# Mutating a minibinder against a DUF5615 family PIN-like protein

The target is a DUF5615 family PIN-like protein from Bacteroidota.

Target sequence: MKLLLDESLPVKLKHRFIEKGYETFTTRDMKWLGTKNGDLLSLMLQSNFTTFITIDNNVAFQQNFNNYPMRVIVLVAHDNTYETIMQFFETIIKKLSETFTGVQVVMHPDY

Starting minibinder sequence: SDADRDYAQRVRLSIAAQLIEPIAAAPGRASRRDLRFYRRVARGVLRLLEAAERERDTAEVRRLLREVRRVRRRVERRLA

Predicted complex (target, then binder):
């Protein structure tokens, strides 16, 4: 399973996914910053990415993921800091272990 | 294309439904910080569903709109 992280997510998060056994890159690592959402899906398919993790739900509906074995996880929290995301990191890992295609939302659970 | 627009609509409704469920189920013990976050989420879901309504006004869109409006009013009353 190959994960792409949106560049707005903390770079330290990449290392946490790697520790869990996921091959993980950021849009900065791939030099895809500034890529429009439609173009991003094509690049991900060409590079064999299976999952995109983002805080921007607009990307989730701008391309038809149902025709591809592609997953999008949209994170929803007070902010996108490393500390906040780590508060529900295991929930994100659980979602990644599930079988799904298309778009799934993971919201911070402790409110 | 029509297929792309249908997909976008389904995703809008899926995101809306997935966000409404936890904020509607949140009990009356929510802190003011939690309530402000729920209000932000509800407002975002409302904008998403209003876009869905403009694209295609269906019974499912109307149902989700009623639900998020109810949740938003409840959260806003508690914050008042």
């Amino acid at each position: 399973m190959k994960l792409l992280l949106d560049e707005s997510l903390p770079v330290k998060l990449k290392h946490r996914f790697i520790e869990k056994g996921y091959e993980t890159f950021t849009t900065r690592d791939m030099k895809w910053l500034g890529t429009k959402n439609g173009d991003l899906l094509s690049l991900m398919l060409q590079s064999n990415f299976t999952t995109f993790i983002t805080i921007d739900n607009n990307v989730a509906f701008q391309q038809n993921f149902n025709n591809y074995p592609m997953r999008v996880i949209v994170l929803v929290a007070h902010d996108n800091t490393y500390e906040t995301i780590m508060q529900f990191f295991e929930t994100i890992i659980k979602k990644l272990s599930e079988t799904f295609t298309g778009v799934q939302v993971v919201m911070h659970p402790d409110y | 294309s029509d297929a792309d627009r249908d997909y976008a609509q389904r995703v809008r409704l899926s995101i809306a439904a997935q966000l409404i469920e936890p904020i509607a189920a949140a009990p009356g013990r929510a802190s003011r910080r939690d309530l402000r976050f729920y209000r932000r989420v509800a407002r975002g879901v409302l904008r998403l569903l209003e876009a869905a309504e403009r694209e295609r006004d269906t019974a499912e869109v109307r149902r989700l709109l009623r639900e998020v409006r109810r949740v938003r009013r409840r959260v806003e009353r508690r914050l008042a």

All structures and effects described here come from computation, not from experiment.

Candidate 1. The R12N, R40Q variant shows poorer predicted binding than the starting sequence, our first working design. Binder R12 only grazes target F61, and binder R40 only grazes target H78. Both replacements are shorter and uncharged, but the variant cannot be placed reliably on the target, and such faint contacts do not explain the loss.

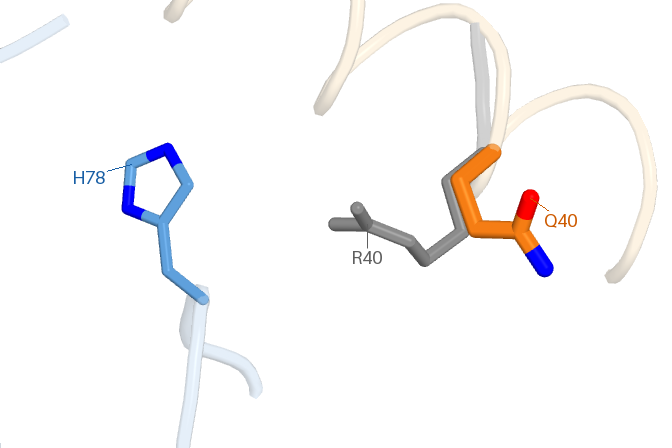
R40Q near target H78, overlaid on the earlier pose, with the old side chain gray, the new one orange and target residues blue. Throughout, dashed lines are the polar contacts of just the one model drawn; only those that persist from model to model count as bonds in the text.

Candidate 2. With I15F and L48F, predicted affinity goes down. I15, in the binder's first helix, rests against target V103 and V105, while L48, in the second helix, brushes target F61. No dependable pose emerges. Both sites stay hydrophobic, so the trouble may be fitting a rigid ring where an aliphatic side chain sat.

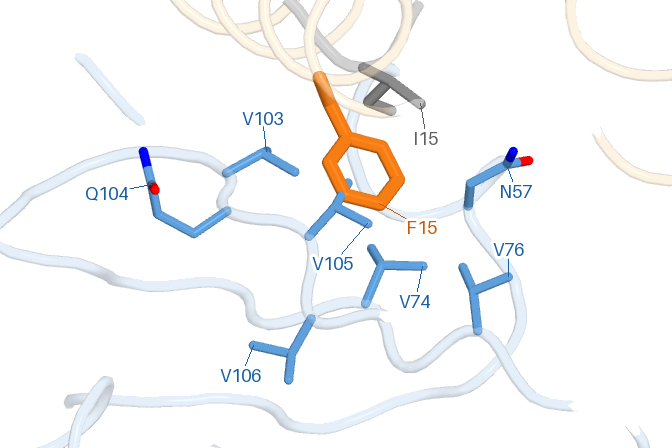
I15F overlaid on the earlier pose, among target residues including V76, V103 and V105.

Candidate 3. Swapped into the working design, A8S and F37Y are predicted to impair binding. Binder A8 lies against target F61, and binder F37 nestles among target V76, A77, H78 and M107. Each mutation adds a hydroxyl to a nonpolar contact, which can be costly if it finds no hydrogen-bond partner. That remains a guess, since the variant's position is uncertain.

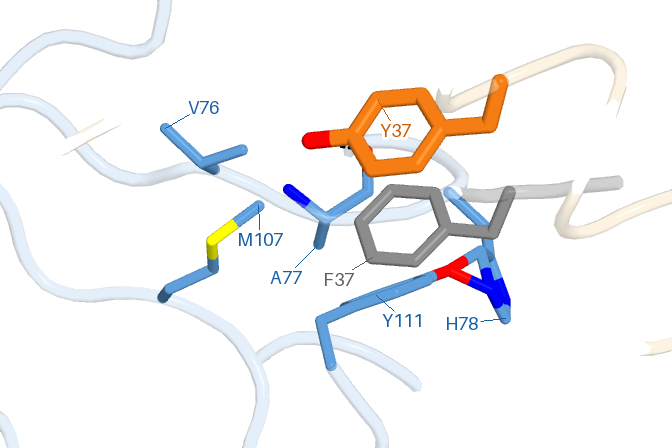
F37Y with target V76, A77, H78, M107 and Y111.

Candidate 4. For S14W with D34M, the computed verdict is a loss. Binder S14 has only a glancing contact with target V103, and binder D34 leans on target Y111. Larger hydrophobic side chains can bury more surface, but only where there is room, and this pair yields no trustworthy complex. The starting sequence remains the working design.

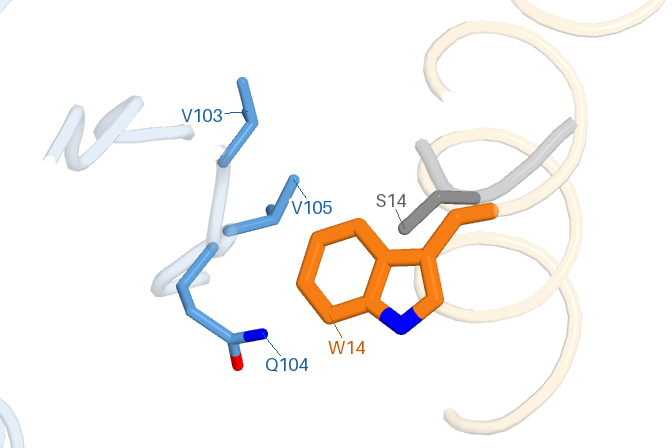
S14W overlaid on the earlier pose, beside target V103, Q104 and V105.

Candidate 5. The P22Q, L48A variant shows improved binding in the model. P22, in the binder's first helix, simply rests on target M107. Q22 keeps that contact and hydrogen-bonds to the backbone of target V105 and M107, as an amide is well suited to do along a strand edge. A48 skims target F61 much as L48 did. Elsewhere, binder I15, A30 and D34 gain contacts with target F61, Y111 and P109, respectively. The new hydrogen bonds are a plausible cause, though neither mutation is tested alone. Both enter the working design.

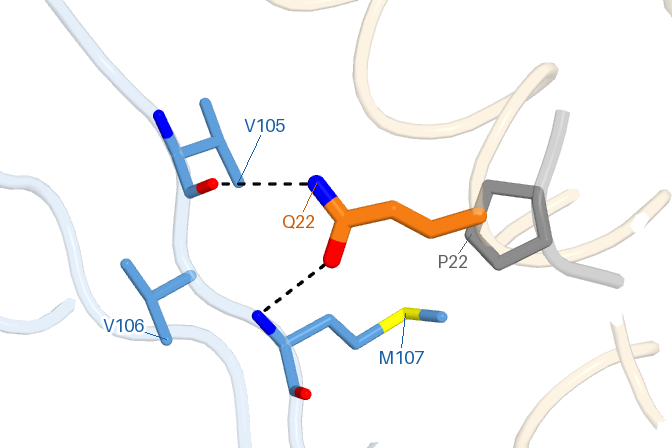
P22Q with target V105, V106 and M107.

Candidate 6. L19W with D34F amounts to a major predicted setback. Binder L19 fits against target V76 and V105, and binder D34 now touches target P109 and hydrogen-bonds to Y111. Tryptophan may overfill the space beside the valines, and phenylalanine's side chain cannot form that hydrogen bond. With no reliable pose, the two possibilities cannot be separated.

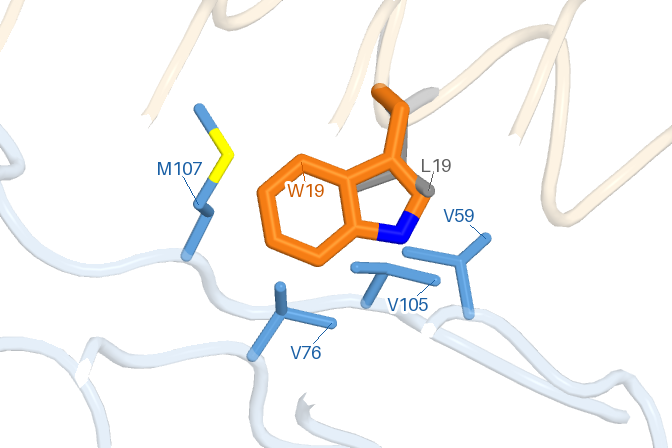
L19W overlaid on the earlier pose, with target V59, V76, V105 and M107.

Candidate 7. The I15T, F37I variant shows far poorer predicted binding. Binder I15 sits against target F61, V103 and V105, and binder F37 spans target V76, A77, H78, M107 and P109. Threonine is smaller and more polar than isoleucine, and isoleucine lacks phenylalanine's broad face. The model finds no convincing placement, perhaps because hydrophobic packing is thinned on both helices at once.

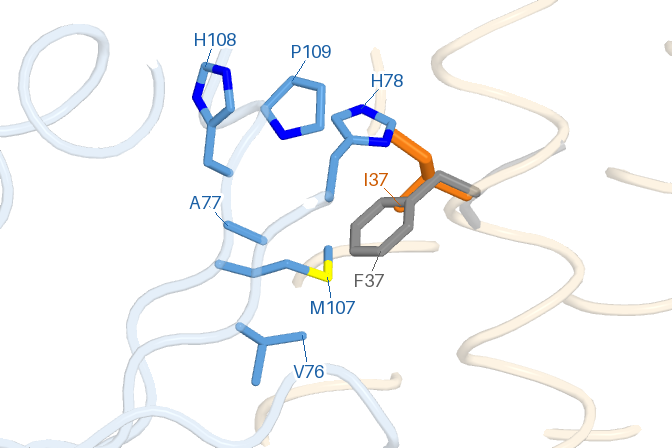
F37I overlaid on the earlier pose, with target V76, A77, H78, M107, H108 and P109.

Candidate 8. With Y7T and Y38I, predicted affinity falls sharply. Binder Y7 lies along target F65, N66 and N67. Binder Y38 covers target M107, P109 and Y111 and hydrogen-bonds to the P109 backbone. Isoleucine offers neither the ring nor the hydroxyl for that job, which could explain the loss, but the complex is too uncertain to apportion blame.

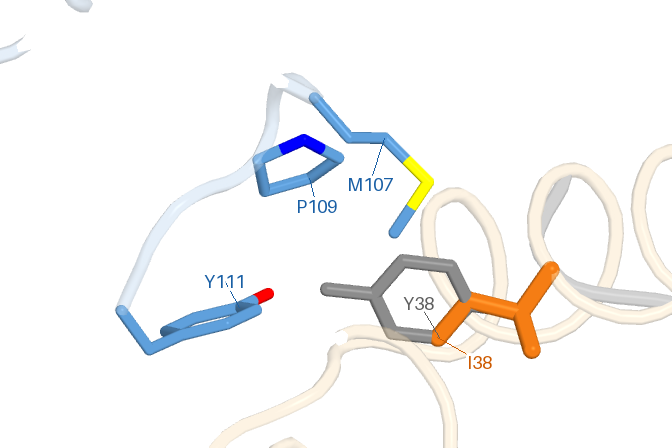
Y38I overlaid on the earlier pose, with target M107, P109 and Y111.

Candidate 9. Introduced into the working design, R33Y is predicted to boost binding greatly. R33, in the binder's second helix, rests against target H78, and Y33 both rests against it and hydrogen-bonds to it. A flat ring with a hydroxyl seems a good match for histidine's polar ring. Binder L19 and D34 gain packing on target V59 and Y111, respectively, while binder Q18 loses its contact with target Q104 and binder Q22 its bond to target V105. As the only mutation, R33Y earns the credit and is carried forward.

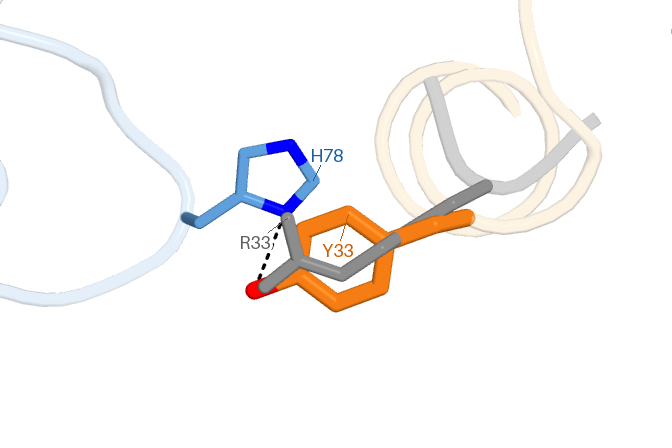
R33Y with target H78.

Candidate 10. For Y33K, the computed verdict is a heavy loss. Lysine still touches target H78 but makes no hydrogen bond to it. Binder R29 also loses its contact with target Y111, and binder R40 its bond to the H78 backbone, although binder Q22 regains its bond to target V105. Tyrosine has now outperformed both arginine and lysine, suggesting that this site prefers a hydrogen-bonding ring to a flexible cation. Y33 stays.

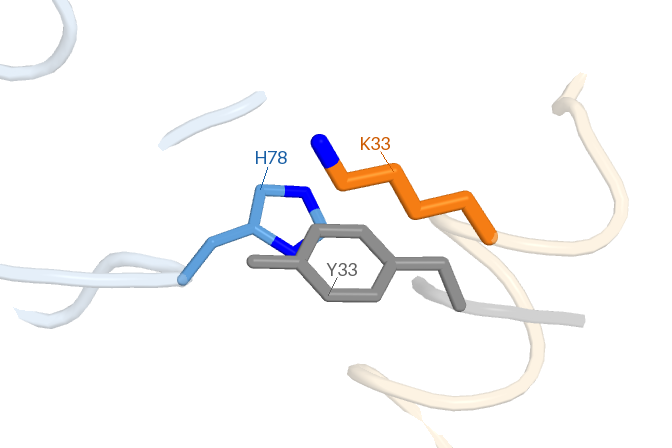
Y33K with target H78.

Candidate 11. The Y7N, G28D variant shows greatly reduced binding in the model and has no dependable pose. Binder Y7 lies against target F65 and N66, while G28, in the loop after the first helix, makes no lasting target contact. Glycine can adopt backbone angles that other residues resist, so the damage could come from the loop as easily as from position 7.

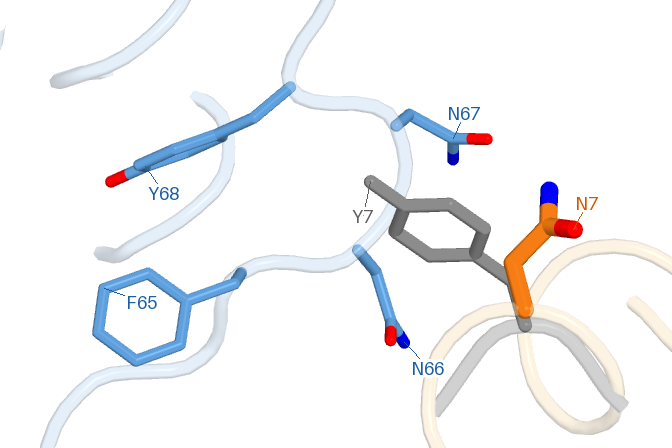
Y7N overlaid on the earlier pose, with target F65, N66, N67 and Y68.

Candidate 12. D4R with R12H adds up to a large predicted setback. Binder D4 hydrogen-bonds to target N67, and binder R12 now lies against target F61. One mutation reverses a charge, and the other shortens a side chain that can stretch across an aromatic ring. Either could matter, but no reliable structure is available to tell us which.

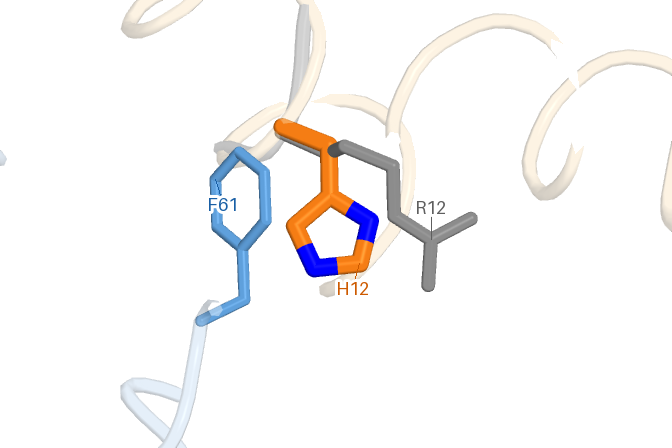
R12H overlaid on the earlier pose, beside target F61.

Candidate 13. The R29G, R40H variant shows much poorer predicted binding. Binder R29 rests on target Y111, and binder R40 hydrogen-bonds to the backbone of target A77 and H78. Glycine removes the first side chain altogether, and histidine probably lacks the reach to replace the second. The variant's placement is unresolved, so these explanations are tentative.

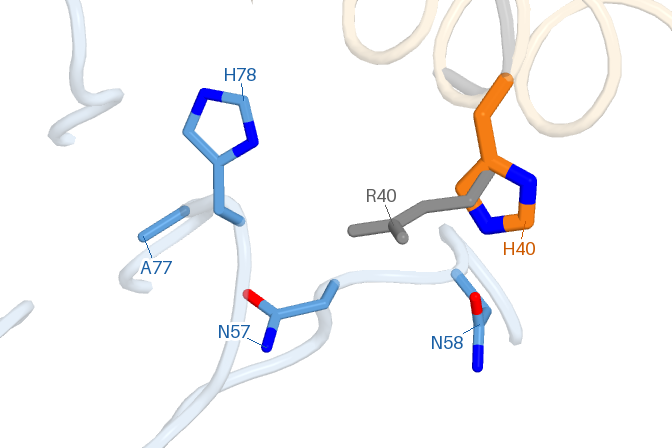
R40H overlaid on the earlier pose, with target N57, N58, A77 and H78.

Candidate 14. With R29I and A30K, predicted affinity drops steeply. Both original residues, in the binder's loop, lie against target Y111. I29 instead touches target D110 and bonds to it through its own backbone, while K30 only skims Y111. Binder Y33 loses its hydrogen bond to target H78, and binder Y38 and L19 lose contact with target Y111 and V59, respectively. Gains at binder Y7, Q22 and I23 apparently cannot compensate, a reminder that a loop mutation's effects can extend to the helices.

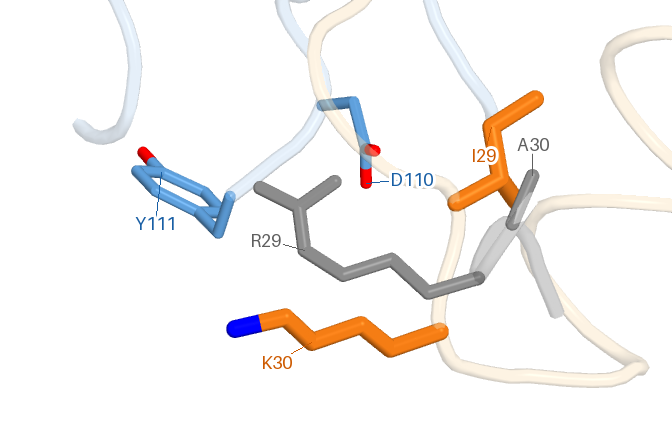
R29I and A30K with target D110 and Y111.

Candidate 15. Swapped into the working design, A30K and F37I are predicted to impair binding severely, and no credible pose results. The mutations put a long, charged chain where binder A30 meets target Y111 and remove the binder ring that spans target V76, A77, H78, M107 and P109. Each has appeared in an earlier losing pair, which casts suspicion on both without isolating either.

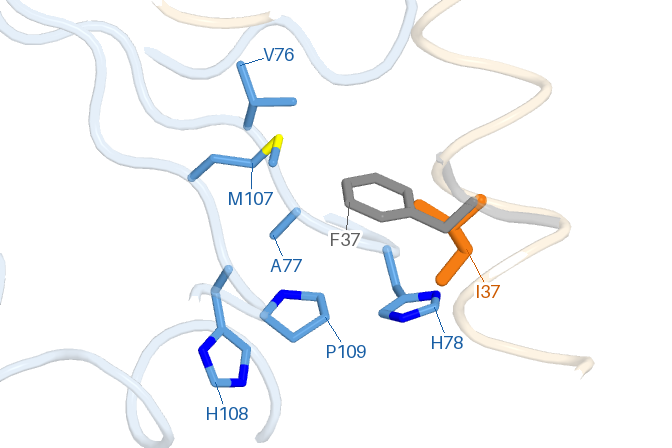
F37I overlaid on the earlier pose, among target V76, A77, H78, M107, H108 and P109.

Candidate 16. For Y7G with V11T, the computed verdict is a gain. Binder Y7 lay against target F65 and N66, whereas G7 only brushes N64 and N66. Binder V11 touched target F65 and V103; T11 keeps the F65 contact and hydrogen-bonds to the backbone of F65 and N66. Threonine has roughly valine's shape plus a hydroxyl, and removing the tyrosine may let it approach this backbone. Binder A8 and I23 gain contacts with target N64 and M107, respectively, Q22 regains its bond to target V105, and L19 loses target V59. Both mutations join the working design, with the credit undivided.

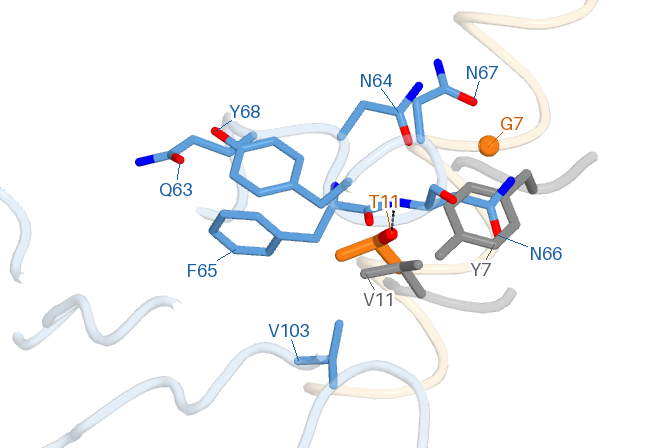
Y7G and V11T with target residues including N64, F65, N66 and V103.

Candidate 17. The S31D, G44R variant shows sharply reduced binding in the model. S31, in the binder's loop, grazes target Y111, and G44, in its second helix, grazes target V59 and F61. A light contact need not mean spare room, and arginine may crowd this hydrophobic surface. Without a trustworthy pose, the added charge at position 31 remains a suspect too.

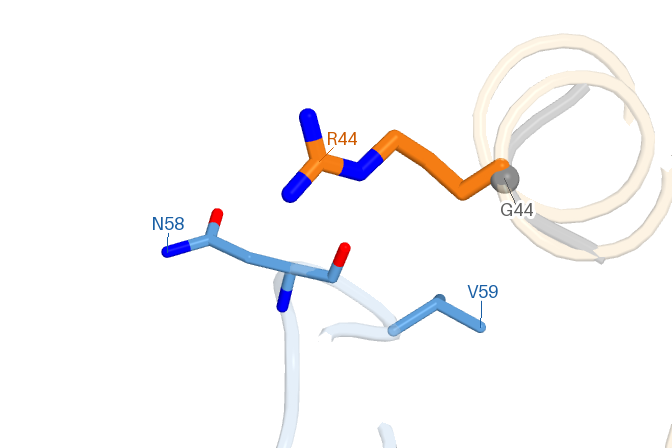
G44R overlaid on the earlier pose, with target N58 and V59.

Candidate 18. D4E with R12K comes out as a major predicted setback. Binder D4 now hydrogen-bonds to target N64 through its own backbone, and binder R12 rests on target F61. Both mutations preserve charge, yet the complex can no longer be modelled reliably. Arginine's flat guanidinium may suit F61 better than lysine's amine does, but the contacts do not readily explain so large a loss.

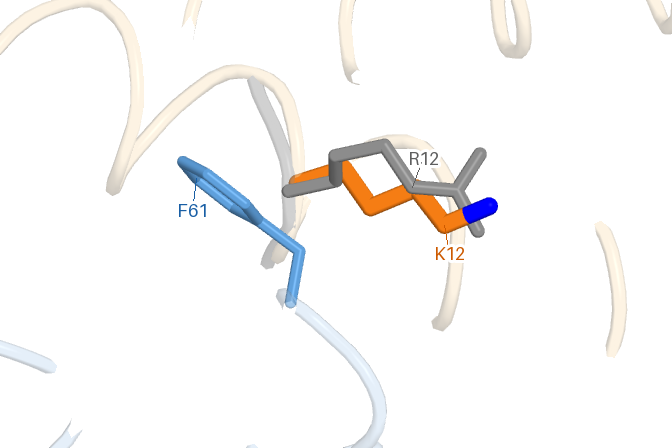
R12K overlaid on the earlier pose, beside target F61.

The best design overall is candidate 16, which carries Y7G, V11T, P22Q, R33Y and L48A. Its interface is modelled with confidence, and its predicted binding is far better than that of the starting design.

Final sequence: SDADRDGAQRTRLSIAAQLIEQIAAAPGRASRYDLRFYRRVARGVLRALEAAERERDTAEVRRLLREVRRVRRRVERRLA

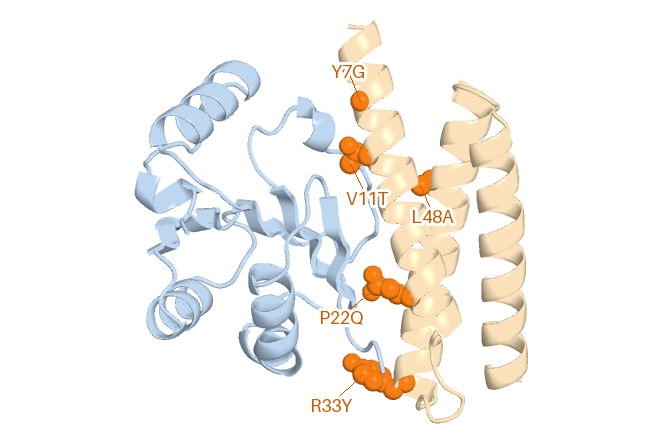
The whole final complex, with the target pale blue, the binder pale orange and side chains that differ from the start as orange spheres.

The predictions favor a binder with a hydrophobic center and polar groups that reach the target's backbone. On the first helix, that means aliphatic I15 and L19 against the patch formed by target F61, F65, V76, V103, V105 and M107. Around them, binder Q18 and Q22 bond to the strand backbone at target V103, V105 and M107. Binder T11, paired with glycine at position 7, bonds to the backbone of target F65 and N66, while binder R12 rests on target F61.

On the second helix, the predictions favor aromatic rings: Y33 against target H78, F37 across target V76 to H78 and M107 to P109, and Y38 against target M107, P109 and Y111. Binder D34 hydrogen-bonds to target H78 and Y111, and binder R40 to the backbone of target N57, A77 and H78. Small residues remain at binder positions 30, 44 and 48.

The predictions argue against lysine at binder position 33 and, less directly, against rings at 15 and 19, losing the rings at 37 and 38, replacing R12, D34 or R40, and altering the loop from 28 to 31. Only the preference for tyrosine at position 33 rests on single mutations; the other preferences are inferred from contacts and paired changes.